Designing a minibinder against a bacterial DUF402 domain-containing protein

How should a small protein cover a surface where oily side chains lie beside charged ones? The site on this bacterial DUF402 domain-containing protein mixes valine, isoleucine and phenylalanine with arginine and glutamate, across strands, loops and a helical stretch. Burying nonpolar groups is generally favorable, while taking water from a charge is costly unless a partner replaces it.

The target sequence is: MRTVKVVSKKYDGSLRDEYETRLVAETNETIVLLSEPGVPYFDHRKGRWFEALDGLLEIYLKRRWYNVWHIGEQNSNVNLVYINIALPATLHGDVVQWTDLDLDYRVHLDGSVEKLDQPQFEQNALHMSYPPDLIEQVEAACREVEAGLAAGTFPFDHAQQVARYHRIKQQFPV

The starting binder, 65 residues long, is: MKKIKKGNYDTIEELKEDIAEQLGDEDYWFLALFYQYYKEKYGEPDPNELLDLFMKIFSDEYEYV

Modelled complex:
């Protein structure tokens, strides 16, 4: 699998996280990455390295205002699914780039859904001068995420995504 | 049960594009990941043989038309 760099930013252009991972697939609409447990990532806001504890199947969308991380190898007390509200992702050369827009969704181990960081979004909308049409797109993305989670449709179909990942790994043991 | 019309493929890219067109991105990445693991273990497959193997292994989800 080809190695790519992932770079996430805030709306003001400041860097968030940076790491290297493996490109599974790219279409006109999606970028799918596989991060195995132990991937180091650099947190630019804290100026230090961290280690990702869980294995992730990361689905980035080129035309939607969110990305979806499926926890495929669970090594920590974390969610089943993590969803970032974000500007549409790009892949240019070997760099996947996306811009975080504060709001997150977590699908907990019991299947419950939690929306996070509404106060942070409101603060950043003021401090970074989010235009009204950006805020409208964020609100639309939230409704799309909530509807997709309720319907269990791609890219929110966690059970299918994880089952497929594990079935493939079982065919090709290390 | 998802239905696949089997083509005749010269390259893995042709196979991937056809599956994306027939079924969509969720099945494309599944085939793409299967291909990557196959290639790592056995080397570059013939695309037509790879599809037949994929269909055999995942016959609970897919069938040929």
């Amino acid at each position: 699998m080809r190695t790519v760099k992932v770079v996430s930013k805030k709306y003001d252009g400041s860097l968030r996280d940076e790491y290297e991972t493996r490109l599974v697939a790219e279409t006109n609409e999606t970028i799918v990455l596989l991060s195995e447990p132990g991937v180091p990532y650099f947190d630019h806001r804290k100026g230090r390295w961290f280690e990702a504890l869980d294995g992730l199947l990361e689905i980035y969308l080129k035309r939607r205002w969110y990305n979806v991380w499926h926890i495929g190898e669970q090594n920590s007390n974390v969610n089943l699914v993590y969803i970032n509200i974000a500007l549409p992702a790009t892949l240019h050369g070997d760099v996947v780039q996306w811009t975080d827009l504060d709001l997150d969704y977590r699908v907990h181990l019991d299947g419950s859904v939690e929306k996070l960081d509404q106060p942070q979004f409101e603060q950043n909308a003021l401090h970074m001068s989010y235009p009204p049409d950006l805020i409208e797109q964020v609100e639309a993305a939230c409704r799309e995420v909530e509807a997709g989670l309720a319907a269990g449709t791609f890219p929110f179909d966690h059970a299918q995504q994880v089952a497929r990942y594990h079935r493939i790994k079982q065919q090709f043991p290390v | 049960m998802k239905k696949i019309k089997k083509g005749n493929y010269d390259t893995i890219e042709e196979l991937k594009e056809d599956i994306a067109e027939q079924l969509g991105d969720e099945d494309y990445w599944f085939l793409a990941l299967f291909y990557q693991y196959y290639k790592e273990k056995y080397g570059e497959p013939d695309p037509n043989e790879l599809l037949d193997l994929f269909m055999k292994i995942f016959s609970d989800e897919y069938e040929y038309v």

All structures and all effects of mutation described here come from computation, not measurement. Each round mutates the running best, initially the starting binder, and residues belong to the binder unless marked as the target's.

What happens when Glu40Met, Ile57Val, Asp60Glu and Glu61Asp are made together? Glu40 in helix 2 forms a salt bridge with target Arg22, and Ile57 in helix 3 rests against target Gln171. In the following loop, Asp60 pairs with target Arg167, and Glu61 with target Arg164 and Arg167. The variant ranks lower and is dropped. It has no reliable modelled pose, but removing one acid and changing the reach of two others may disturb the salt bridges.

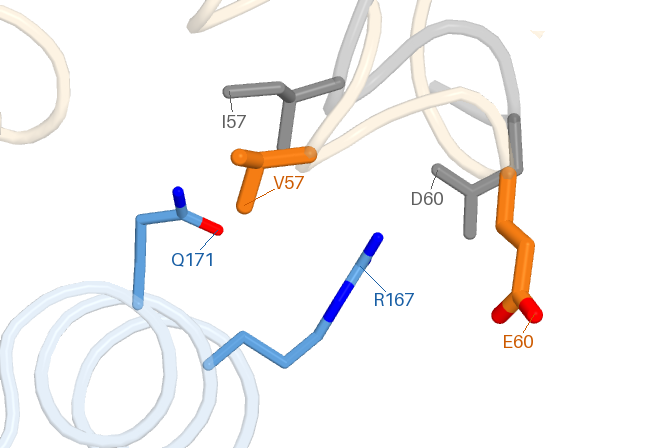
Ile57Val and Asp60Glu near target Arg167 and Gln171, with old side chains gray, new ones orange and target residues blue. Only one of the repeated predictions is pictured each time, with dashes for its possible hydrogen bonds; only those that persist from model to model count as bonds in the text.

How does the binder fare with Phe34Lys, Glu40Asn, Asp60Asn and Glu61Arg? These replace the same three arginine-pairing acids, plus a helix 2 ring lying against target Ile168 and Phe172. Predicted affinity is far lower. The new contacts are uncertain, though lost salt bridges and a lysine on a nonpolar patch are both plausible causes.

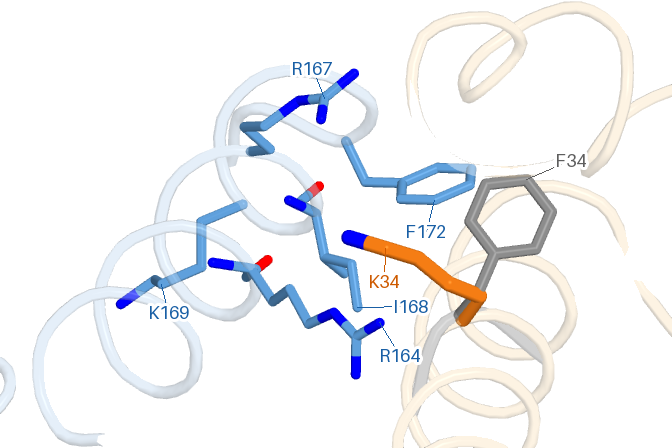
Phe34Lys overlaid on the earlier pose, with target Arg164, Arg167, Ile168, Lys169 and Phe172.

What follows from Ala32Trp, Tyr38Ile, Phe58Asp and Glu61Gln? In helix 2, Ala32 grazes target Val24 and Ala25, and Tyr38 meets target Phe172. Phe58 in helix 3 leans on target Arg167, one of Glu61's two partners. This set underperforms badly in silico and cannot be placed with confidence. Crowding at position 32, lost aromatic packing or the neutralized acid could each contribute.

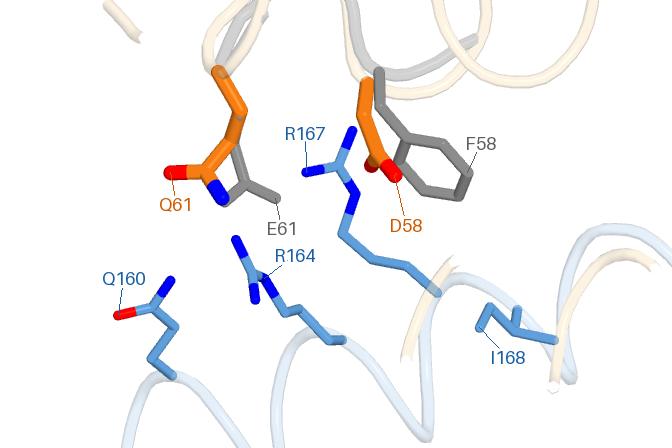
Glu61Gln and Phe58Asp overlaid on the earlier pose, with target Gln160, Arg164, Arg167 and Ile168.

What does Phe30Arg do alone? Phe30, in helix 2, lies against target Arg164 and Ile168. The mutant ranks far lower. No dependable pose emerges, but the single change suggests that this spot needs nonpolar packing and poorly tolerates a positive charge beside the target's arginine.

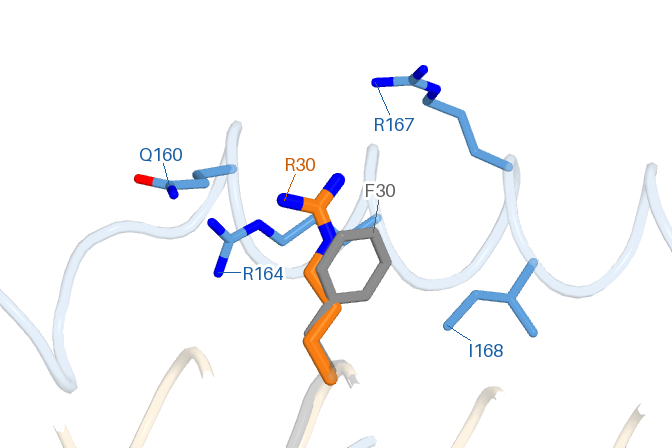
Phe30Arg overlaid on the earlier pose, with target Gln160, Arg164, Arg167 and Ile168.

How do Glu26Gln and Ile57Tyr compare with the running best? Glu26, in the loop before helix 2, touches target Phe154 and makes a backbone hydrogen bond to target Arg164, while Ile57 meets target Gln171. Predicted affinity is much lower, and the binder's placement is unresolved. Tyrosine may be too bulky, or the lost negative charge may matter.

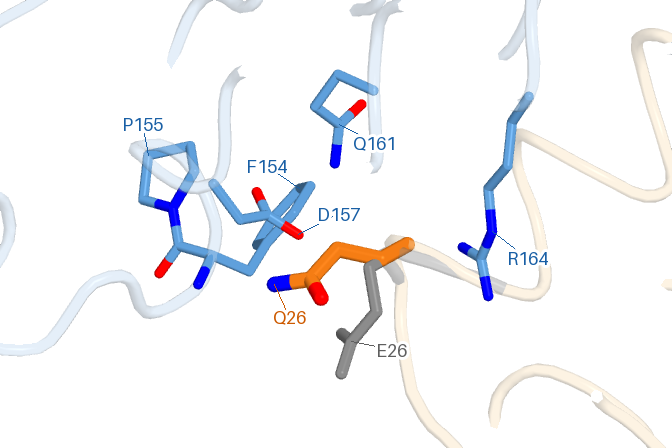
Glu26Gln overlaid on the earlier pose, with target Phe154, Pro155, Asp157, Gln161 and Arg164.

What about Phe34Val with Tyr62His? Phe34 covers target Ile168 and Phe172, and Tyr62 in strand 2 hydrogen-bonds to target Arg164. The pair ranks far lower, without a trustworthy pose. Valine covers less surface and suits helices less well, which could explain the result, although the histidine's share is unknown.

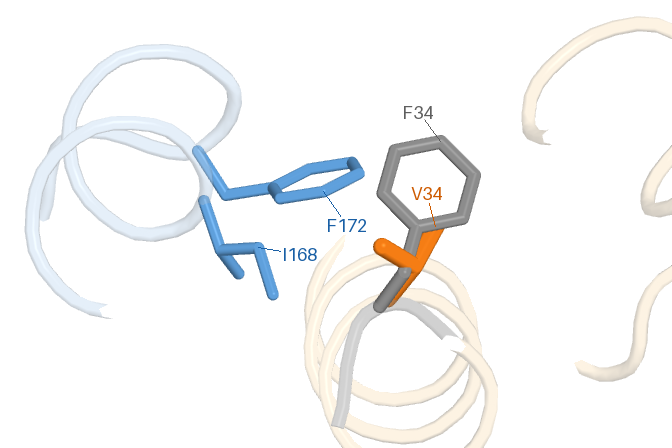
Phe34Val overlaid on the earlier pose, with target Ile168 and Phe172.

Where do Lys3Arg and Tyr37Met leave the design? Lys3 in strand 1 has no lasting target contact, while Tyr37 in helix 2 sits against target Ile168 and Phe172. The variant outperforms the start in silico and becomes the running best. Arg3 also lacks a steady partner, and Met37 keeps both of tyrosine's. Flexible methionine may fit this nonpolar patch more easily, but neither mutation is tested alone.

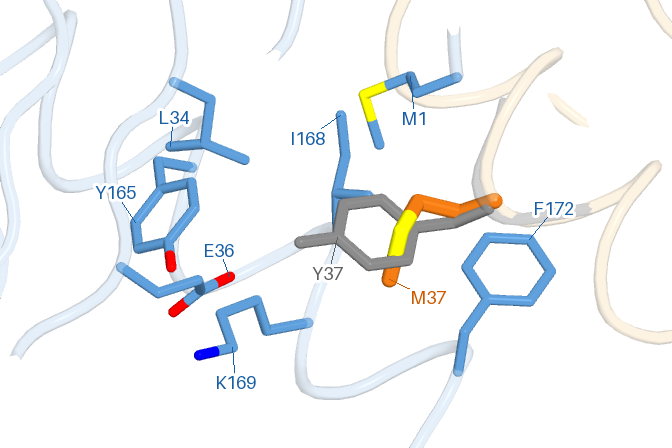
Tyr37Met among target residues including Ile168, Lys169 and Phe172.

What comes of Lys2Ile, Asp27Asn, Leu33Tyr and Tyr38Trp? Lys2 in strand 1 lies near the like charge of target Arg164, with which loop residue Asp27 forms a salt bridge. Leu33 in helix 2 contacts target Val24 and Ile168, and Tyr38 contacts target Phe172. Predicted affinity is far lower, with no settled pose. Losing the bridge or enlarging the helix's side chains may outweigh any relief of repulsion.

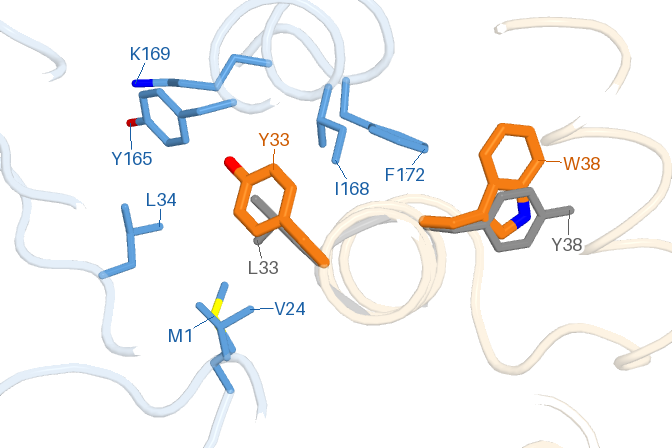
Leu33Tyr and Tyr38Trp overlaid on the earlier pose, with target residues including Val24, Ile168 and Phe172.

How do Asp27Asn, Leu33Phe, Phe34Ile and Lys41Arg perform? Asp27 pairs with target Arg164, Leu33 touches target Val24 and Ile168, and Phe34 meets target Phe172. Lys41 in helix 2 hydrogen-bonds to the backbone of target Pro173. The design ranks far lower, and its contacts cannot be assigned. This round and the previous one both neutralize Asp27 and put a ring at position 33, making those changes suspects without isolating either.

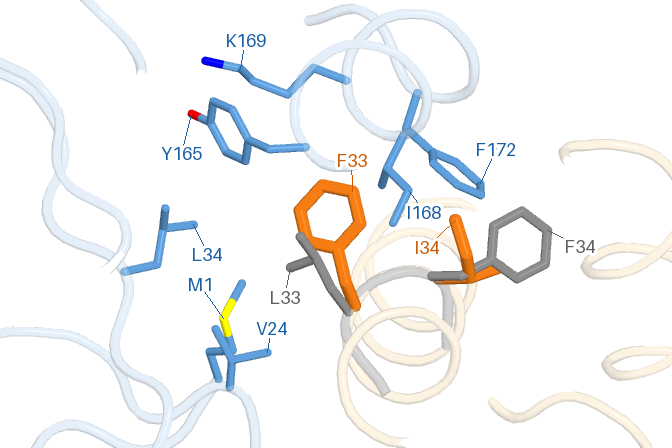
Leu33Phe and Phe34Ile overlaid on the earlier pose, with target residues including Val24, Ile168 and Phe172.

What is the effect of Glu40Arg with Ile57Leu? In the running best, Glu40 hydrogen-bonds to the backbone of target Met1, while Ile57 touches target Gln171 and makes a backbone hydrogen bond to target Arg167. Predicted affinity is about unchanged, and neither mutation is kept. Leu57 preserves both contacts, and Arg40 only brushes target Glu36. Leucine seems a fair substitute, and the acid at position 40 appears dispensable.

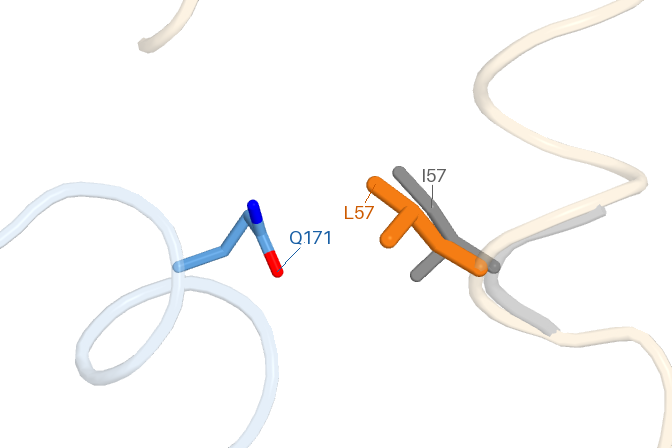
Ile57Leu beside target Gln171.

How does the design respond to Tyr28Pro and Phe58Gly? Tyr28, early in helix 2, rests on target Ala25 and Thr27, and Phe58 on target Arg167. It underperforms by a wide margin in silico, leaving no credible pose. Two contacting rings are gone, and proline and glycine may also alter the helices.

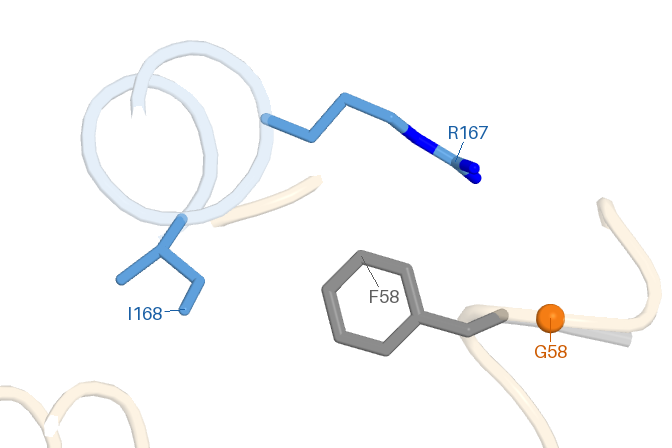
Phe58Gly overlaid on the earlier pose, with target Arg167 and Ile168.

What does Tyr62Phe do by itself? It removes the hydroxyl from a residue that hydrogen-bonds to target Arg164. Predicted affinity is higher, and the mutation joins the running best. Phe62 only skims that arginine, but two like-charge encounters disappear: Lys2 with target Arg164, and Glu26 with target Asp157. A small rearrangement that eases repulsion may be worth more than the hydrogen bond.

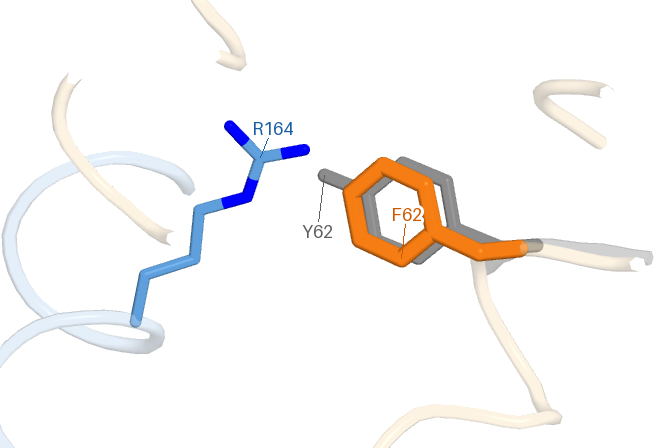
Tyr62Phe beside target Arg164.

And what of Ile57Glu? The isoleucine still lies against target Gln171. This mutant ranks lower. Glu57 keeps the same partner, so the contacts alone do not explain the drop. Perhaps a carboxylate is costly to shield from water here.

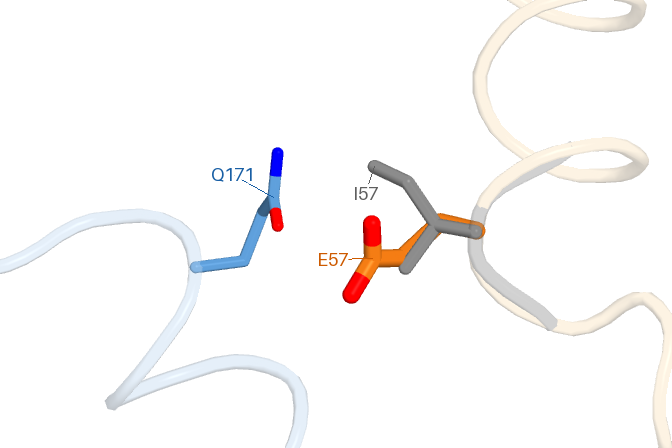
Ile57Glu beside target Gln171.

What results from Ala32Asn with Ile57Ala? Ala32 now sits against target Val24, and Ile57 against target Gln171. Predicted affinity is lower. Asn32 hydrogen-bonds to the backbone of target Val24, which Trp29 also comes to touch, and Ala57 retains its partner. However, Lys41 loses contact with target Phe172 and both like-charge encounters return, which may outweigh the gains.

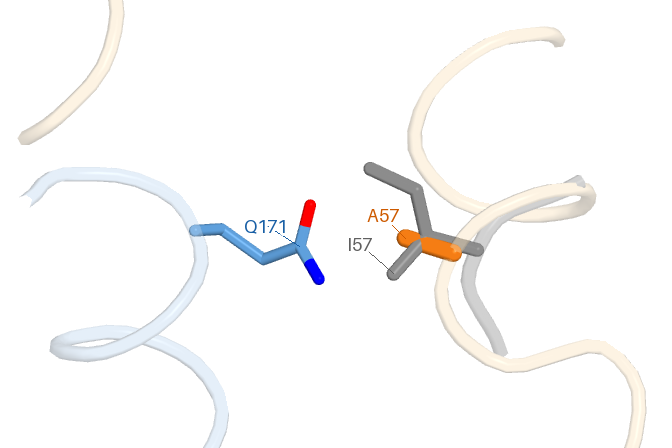
Ile57Ala beside target Gln171.

How do Glu40Asp and Glu61Arg turn out? Glu40 currently pairs with target Arg22, and it both touches target Met1 and hydrogen-bonds to its backbone. Glu61 bridges target Arg164 and Arg167. The variant ranks far lower and has no reliable placement. Since position 40 accepts arginine in an earlier round, the likelier cause is Arg61 facing two positive charges.

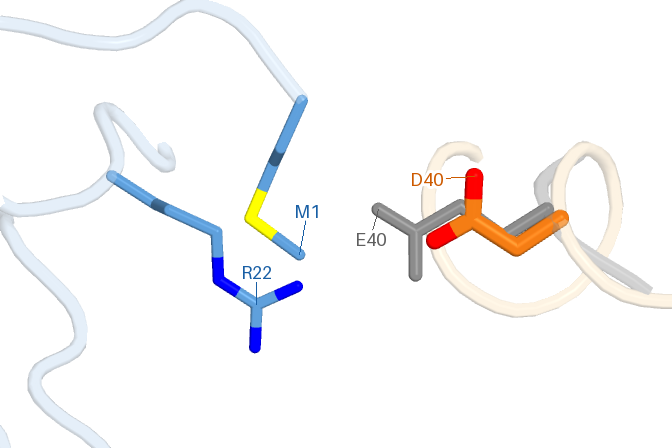
Glu40Asp overlaid on the earlier pose, with target Met1 and Arg22.

What do Asp18Glu, Tyr28Phe, Leu31Phe and Gln36Leu do together? Asp18 in helix 1 and Leu31 in helix 2 have no steady target partners. Also in helix 2, Tyr28 touches target Ala25 and Thr27, and Gln36 touches target Met1. The variant far outperforms the running best in silico and replaces it. Leu36 reaches target Val24 as well as Met1, Phe28 keeps its partners, and Glu18 and Phe31 gain none, while Trp29 loses a hydrogen bond to target Gln161. Wider nonpolar coverage or better internal packing may help, but no single mutation can take the credit.

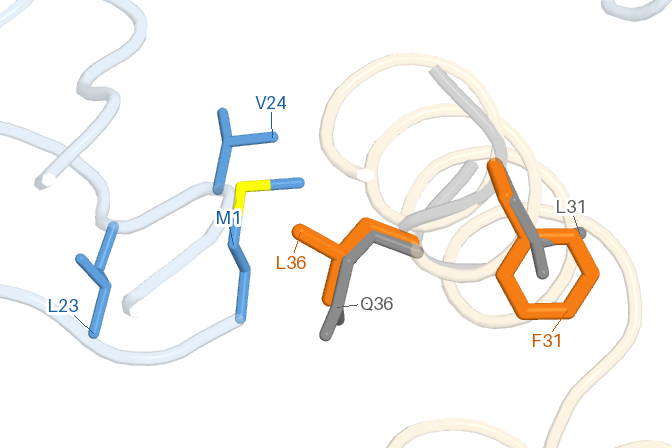
Gln36Leu and Leu31Phe with target Met1, Leu23 and Val24.

This design is the overall best and ranks far higher than the start. It carries Lys3Arg, Asp18Glu, Tyr28Phe, Leu31Phe, Gln36Leu, Tyr37Met and Tyr62Phe.

Its sequence is: MKRIKKGNYDTIEELKEEIAEQLGDEDFWFFALFYLMYKEKYGEPDPNELLDLFMKIFSDEFEYV

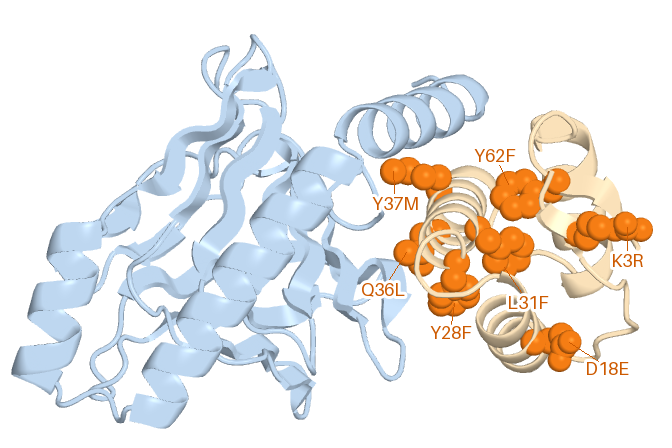
The whole final complex, with the target pale blue, the binder pale orange and side chains that differ from the start as orange spheres.

The predictions favor a nonpolar face on helix 2. Phe30, Leu33, Phe34, Met37, Tyr38 and Tyr42 together cover target Ile168 and Phe172, while Phe28, a small Ala32 and Leu36 lie around target Val24 and Ala25. Trp29 nestles among target Val32, Leu57, Gln161 and Arg164, and Asp25 hydrogen-bonds to target Thr27 and Thr30, though these two and Tyr42 are never mutated. Around target Arg164 and Arg167, the favored designs keep acids at positions 27, 60 and 61 and a ring at 58. Beside target Gln171, they favor isoleucine at position 57, with leucine apparently tolerated.

The clearest things to avoid, each tested alone, are arginine at position 30 and glutamate at 57. Combined mutations also argue, less directly, against replacing Asp27, Phe34, Phe58 or Glu61, or putting a ring at position 33. Hydrogen bonds at the target's Arg164 and Gln161 from positions 62 and 29 appear expendable, so the predictions seem to reward well-fitted nonpolar packing, flanked by acids facing the arginines of the target's helix.